# Side-chain replacements in a minibinder against ribosomal protein eS24

The target is small ribosomal subunit protein eS24 from unclassified Theionarchaea.

Target sequence: MTTQDRNLFKPNLQTERMEIQIIEEKDNPLLERKEIQLRVIQDAGSPKISDLRKKIAAQLSLDENLFVVQRVYAEYGMNESRCVLKIYNTEERLKAVEAVHVLRKNGLVEVSDESS

Starting binder sequence: QLMSEEEFLRRARAIGASPENIAFARELYSAVEIVRRQMETAGGKDRKFLQDTLDDFKRMIRQLMRKIKRENGQ

Structure prediction before any mutation:
Amino acid sequence: MTTQDRNLFKPNLQTERMEIQIIEEKDNPLLERKEIQLRVIQDAGSPKISDLRKKIAAQLSLDENLFVVQRVYAEYGMNESRCVLKIYNTEERLKAVEAVHVLRKNGLVEVSDESS
Amino acid sequence: QLMSEEEFLRRARAIGASPENIAFARELYSAVEIVRRQMETAGGKDRKFLQDTLDDFKRMIRQLMRKIKRENGQ
């Protein structure tokens, strides 16, 4: 295996430089979901939902079909953001509860699939 | 702003809603009532959490009527 920095130099992937910290967990039994407040730290810009989803799925060992993540706000233009993670027991429940625009941002629904 | 349970069920049955959709509607309206009762005694952060939950149930109810109409050619 070759590990030369110059020959194998890759731009840092957002998910490699991203740190996720759990701030608070709260159960919502009426909606049959768990809600987790996340603090997201990365070197530049706001985290993309797609990068967050990959990091969350890997770090928490979650099926991507069973959660959505939403950004709440970014702190002062700093490298820190606050997000909410919502985890469901079934895909059916997730799709019944979450708004279409949230599902779309999380890549869980086709943008143009309205005909059927 | 939210349609009453009685009005919802009346309209849903007139359209031809399935027994499963009727049962789900009853469940959703029951949940709305539970959240509203909890909000009567809640303050601060708990009230916001409950308000967000209530908004989610209201959206589910509106989506259910759209689903019922779509499934029955409306």

All structures and binding outcomes are computed predictions, and none has been checked by experiment.

## D56->E and R59->Y

The starting binder is the first template, the design against which a mutant is compared. In its helix 3, D56 rests against target L31 and forms a salt bridge with target R33, while R59 hydrogen-bonds to the backbone of target V97 and touches target A99. Together, D56->E and R59->Y are predicted to diminish binding sharply. No reliable complex emerges, and neither replacement can be blamed alone.

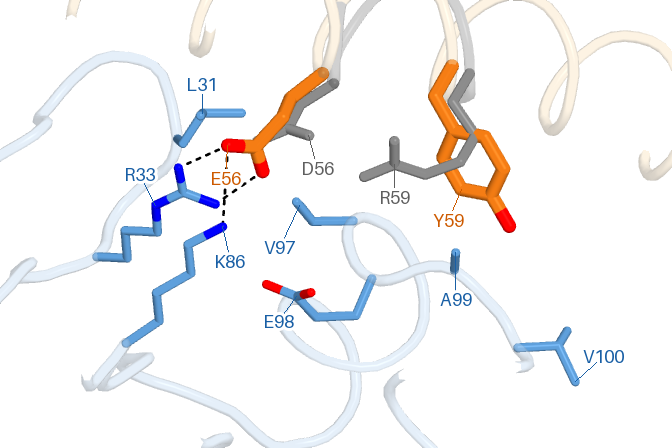
D56->E and R59->Y near target L31, R33 and V97 to V100, with old side chains gray, new ones orange and target residues blue. Each close-up shows one of several predicted models, with close polar atoms joined by dashes; some don't hold up in repeat predictions, and the text doesn't count them.

## D56->V and R59->K

This mutant alters the same partners of target R33 and V97 through D56->V and R59->K. Predicted affinity falls steeply. The binding mode is uncertain, but valine cannot form a salt bridge and lysine lacks arginine's guanidinium group, so either may contribute.

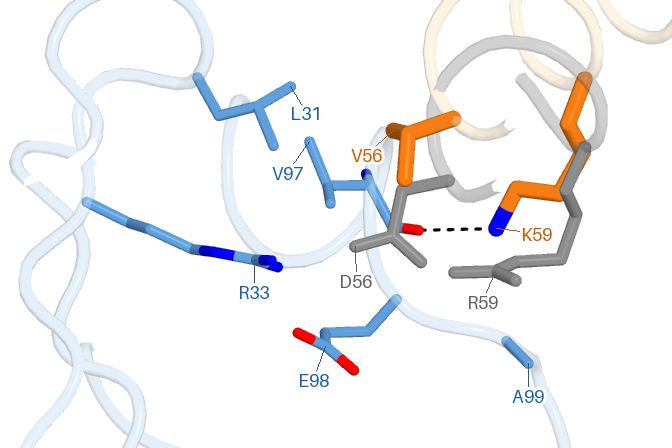
D56->V and R59->K with target L31, R33, V97, E98 and A99.

## I34->N

I34->N replaces a helix 2 residue that lies against target L30. The mutant is predicted to bind far more weakly. It cannot be placed reliably on the target, plausibly because a small polar amide is a poor partner for leucine.

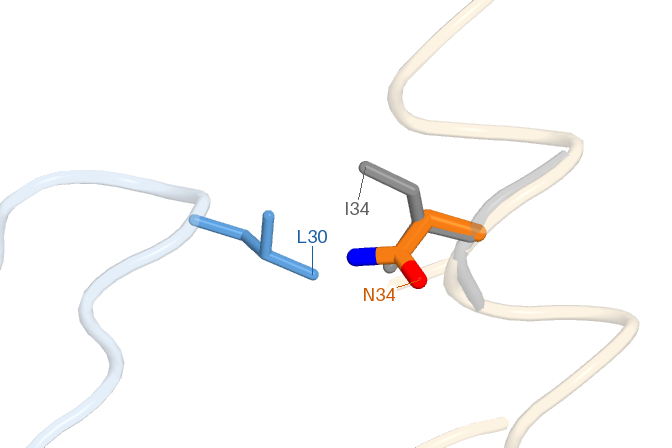
I34->N laid onto the template's pose, beside target L30.

## F49->R

F49->R removes a helix 3 ring that covers target K26, N28 and E35. The predicted effect is negative. Arginine gains a salt bridge to target E35 but brings its positive charge against target K26, and binder I34 loses contact with target L30. Repulsion and lost packing probably outweigh the new ion pair.

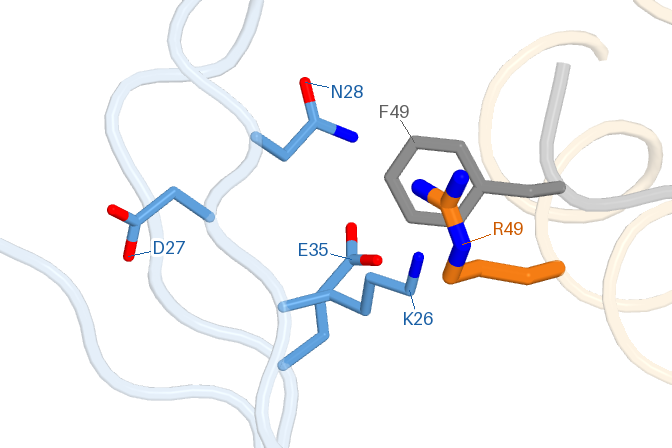
F49->R with target K26, D27, N28 and E35.

## D46->E

D46->E lengthens a helix 3 acid that pairs with target K26. Predicted affinity is essentially unchanged, and the template keeps D46. Glutamate only grazes the lysine, suggesting that this salt bridge contributes little.

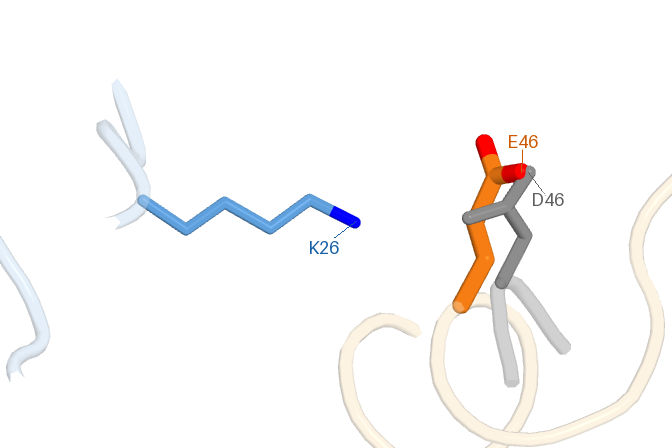
D46->E beside target K26.

## F49->L and F57->Y

F49->L and F57->Y change the helix 3 rings that meet target K26, N28 and E35, and target L30 and L31, respectively. The combination is expected to hurt badly. No dependable pose results. Leucine may cover too little surface, or the tyrosine hydroxyl may fit poorly against the target leucines.

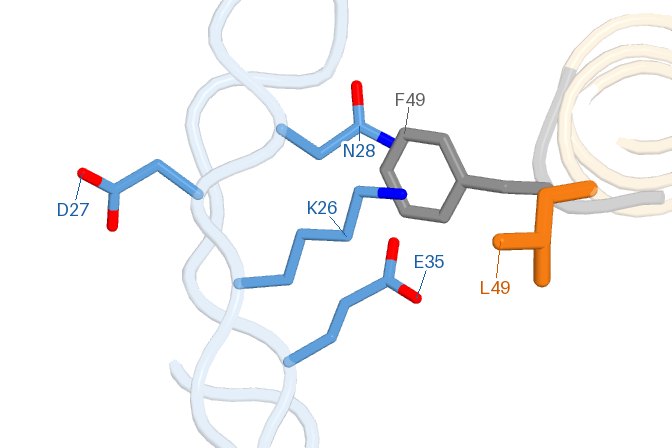
F49->L laid onto the template's pose, with target K26, D27, N28 and E35.

## Q38->M

Q38->M alters a helix 2 residue at the fringe of target L30. The replacement is predicted to diminish binding. Methionine makes equally marginal contact, so the contacts do not explain the loss.

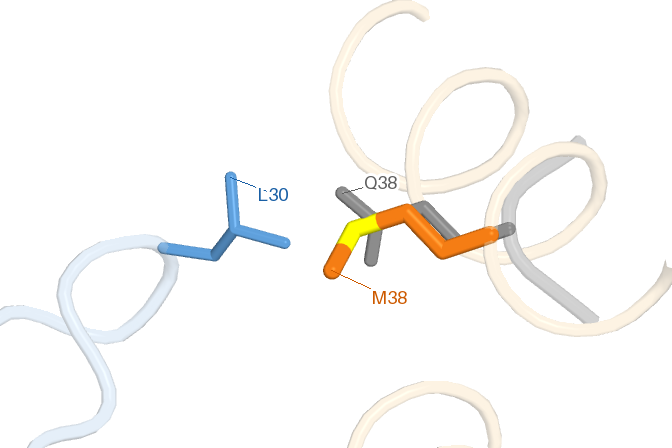
Q38->M near target L30.

## I34->Y

I34->Y puts an aromatic ring in place of the isoleucine touching target L30. The predicted effect is neutral, and I34 stays. Tyrosine preserves that contact, while binder T53 gains contact with target L30 and binder Q63 hydrogen-bonds to the backbone of target A96. Taken with the asparagine mutant, this suggests that nonpolar surface matters more here than exact shape.

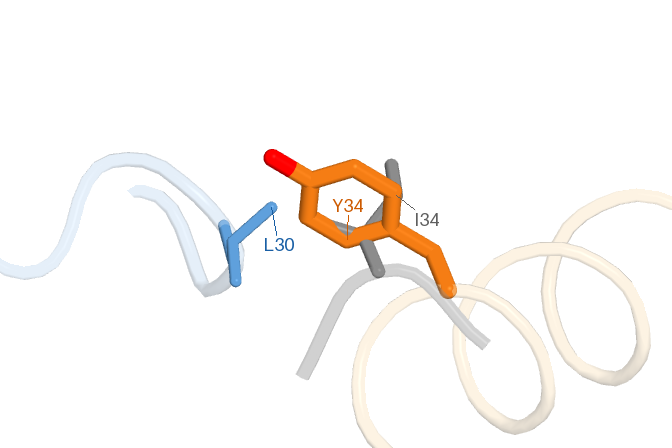
I34->Y beside target L30.

## A31->R and F57->L

A31->R changes a helix 2 residue with no stable target contact, and F57->L shrinks the side chain on target L30 and L31. Predicted affinity rises, and this mutant becomes the template.

Binder R31 lies along target L30, hydrogen-bonds to its backbone and forms a salt bridge with target E32, although it also nears the like charge of target R93. Binder L57 retains only target L31, while binder T53 now reaches target L30 and binder D56 approaches the acidic target E98. The arginine's new contacts are a plausible source of the gain, but neither replacement is tested alone.

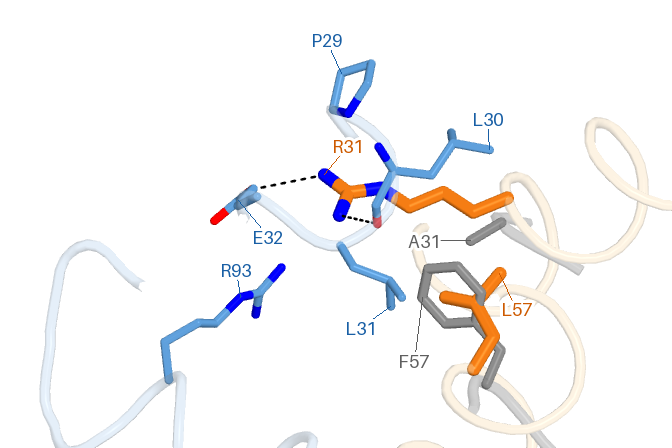
A31->R and F57->L with target P29, L30, L31, E32 and R93.

## T53->L and R59->W

T53->L replaces a helix 3 residue that hydrogen-bonds to target N28 and touches target L30 and L31, while R59->W replaces the partner of target V97 and A99. The predicted effect is strongly negative. The complex is too uncertain to read. Loss of the threonine hydroxyl, loss of the arginine or added bulk could each be responsible.

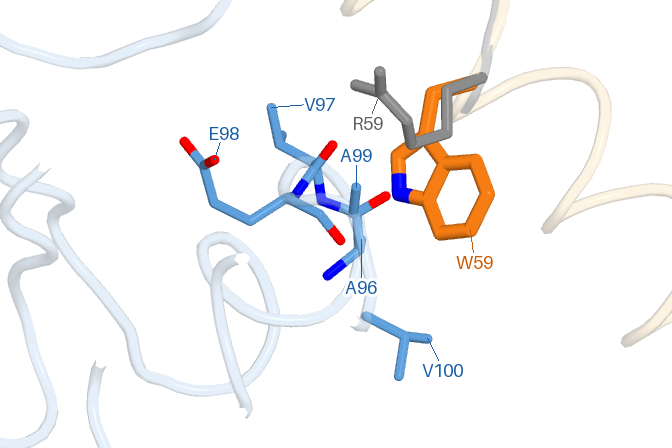
R59->W laid onto the template's pose, with target A96 to V100.

## Q63->N

Q63->N shortens a helix 3 amide that only brushes target A96. The mutant is predicted to bind more tightly and becomes the template. N63 hydrogen-bonds to the backbone of target A96, and binder M60 settles against the same residue. Binder F49 loses contact with target E35, while binder D56 is no longer close to target E98. The shorter side chain probably positions its amide better for the backbone.

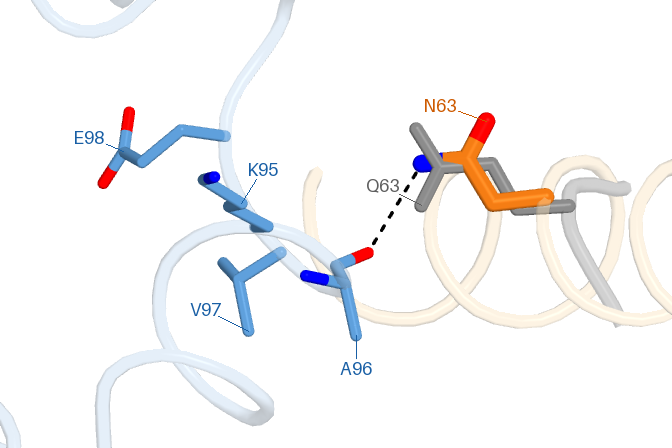
Q63->N with target K95, A96, V97 and E98.

## R59->K

R59->K, now alone, keeps the charge of the residue that bonds to the target V97 backbone and rests on target A99. Predicted affinity drops sharply. Lysine only skims target A96, V97 and A99, and a salt bridge between binder D52 and target R71 disappears. Arginine's reach and hydrogen-bonding geometry seem to matter more than its charge.

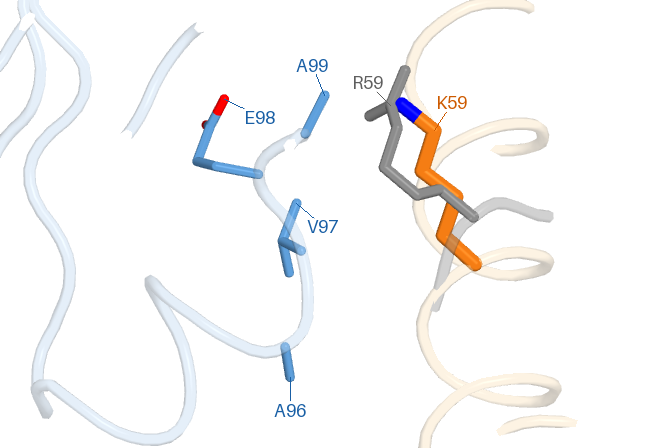
R59->K with target A96, V97, E98 and A99.

## M60->A

M60->A truncates a helix 3 side chain lying against target R93, A96 and V97. This replacement is predicted to boost binding and joins the template. Alanine still touches target V97, binder F24 now meets target A96, and binder N63 adds a hydrogen bond to the target E98 backbone, although binder D52 loses its bridge to target R71. Removing bulk may let neighboring residues fit this target segment more closely.

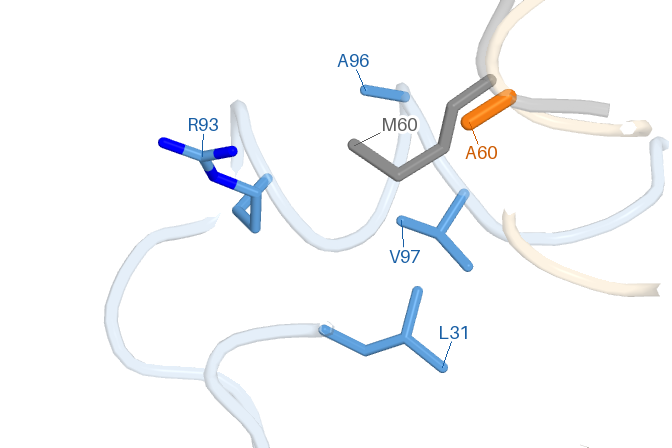
M60->A with target L31, R93, A96 and V97.

## L57->A

L57->A trims the leucine that contacts target L31. The mutant is predicted to bind more weakly, so L57 stays. Alanine scarcely reaches that residue and likely leaves a gap in the hydrophobic packing.

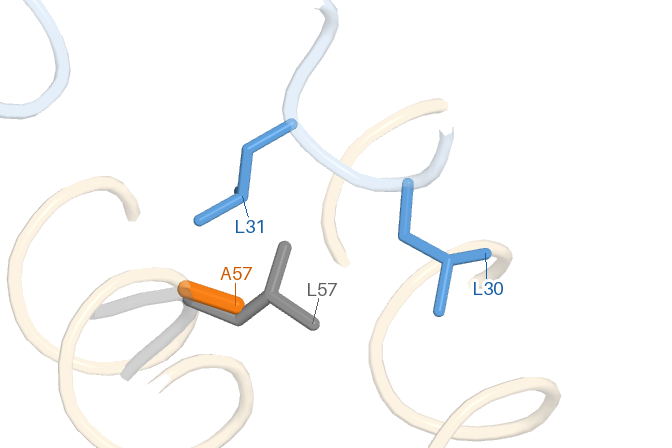
L57->A with target L30 and L31.

## D52->S and R59->P

In helix 3, D52->S changes a residue that now has no stable target contact, and R59->P removes the arginine on target V97 and A99. The pair is expected to hurt severely. S52 makes no steady contact, P59 hardly reaches the target, and binder D56 shifts its packing from target L31 to R33. Proline is the likelier cause, since it cannot donate the hydrogen bond and tends to distort helices, but its effect is not isolated.

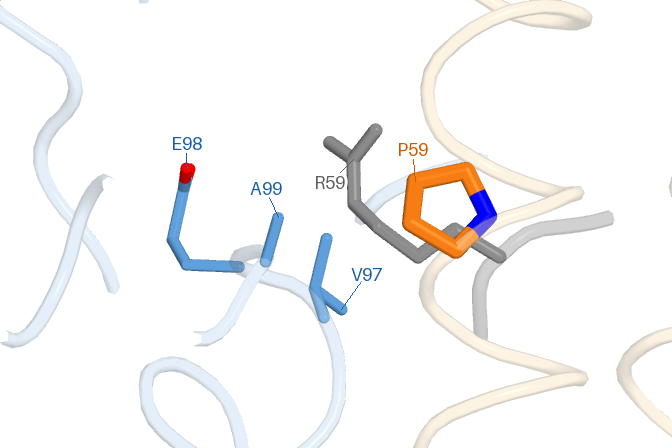
R59->P with target V97, E98 and A99.

## R59->H

R59->H places a shorter, aromatic side chain at the same contact with target V97 and A99. Predicted affinity falls. Histidine keeps the packing against target A99 but loses the backbone hydrogen bond, the probable cause. Elsewhere, binder F49 regains target E35, binder D52 pairs with target R71, and binder K48 comes near that arginine's like charge.

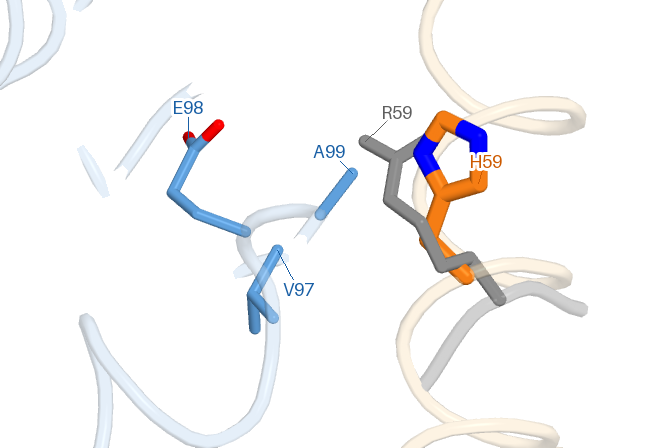
R59->H with target V97, E98 and A99.

## Q38->R

Q38->R adds a charge at the helix 2 position that grazes target L30. Predicted binding stays about level, and the template is retained. Arginine likewise makes only glancing contact and apparently adds nothing.

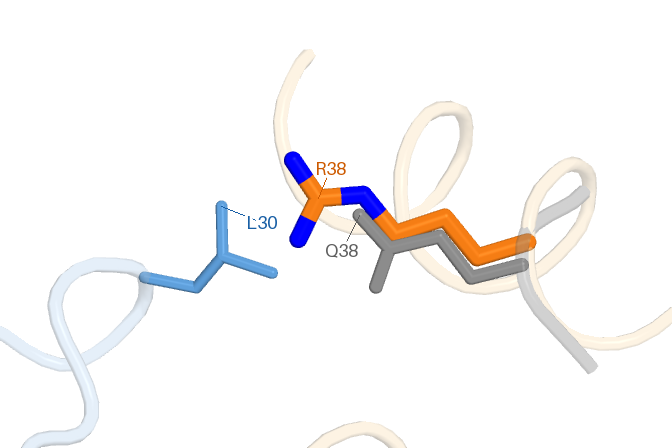
Q38->R near target L30.

## The design with A31->R, F57->L, M60->A and Q63->N

The best design carries these four replacements. It is predicted to bind far more tightly than the starting binder, and its interface is modelled with confidence.

Final binder sequence: QLMSEEEFLRRARAIGASPENIAFARELYSRVEIVRRQMETAGGKDRKFLQDTLDDLKRAIRNLMRKIKRENGQ

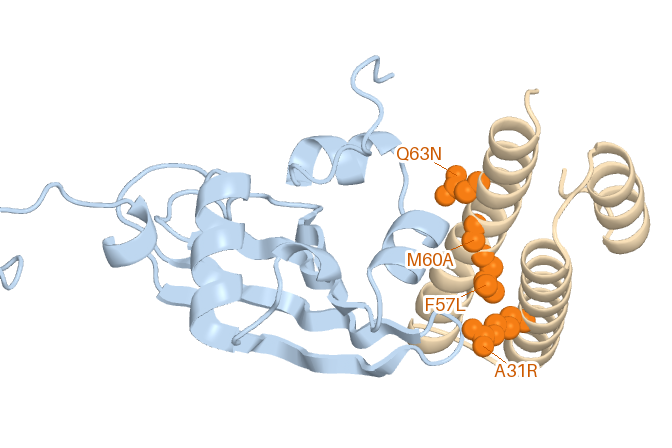
The final complex, with the target pale blue, the binder pale orange and the side chains that differ from the start as orange spheres.

## What the target wants from a binder

Around target L30 and L31, the predictions favor nonpolar cover: isoleucine or tyrosine at binder position 34, and leucine rather than alanine at 57. Polar contacts border this patch. Binder R31, introduced together with L57, engages the target L30 backbone and target E32. Binder T53 bonds to target N28, and binder D56 pairs with target R33 and K86, though neither position is varied alone. Against target K26 and N28, phenylalanine is favored over arginine at binder position 49.

Along target A96 to A99, the predictions favor hydrogen bonds to the backbone, supplied by arginine at binder position 59 and asparagine at 63. A small residue at binder position 60 appears to make room for this fit and for binder F24 against target A96.

The changes to avoid are replacing binder R59, since every mutant lacking it is predicted to bind more weakly, and placing a small polar residue at 34, arginine at 49, alanine at 57 or methionine at 38. Glutamate at 46 and arginine at 38 are tolerated without predicted gain.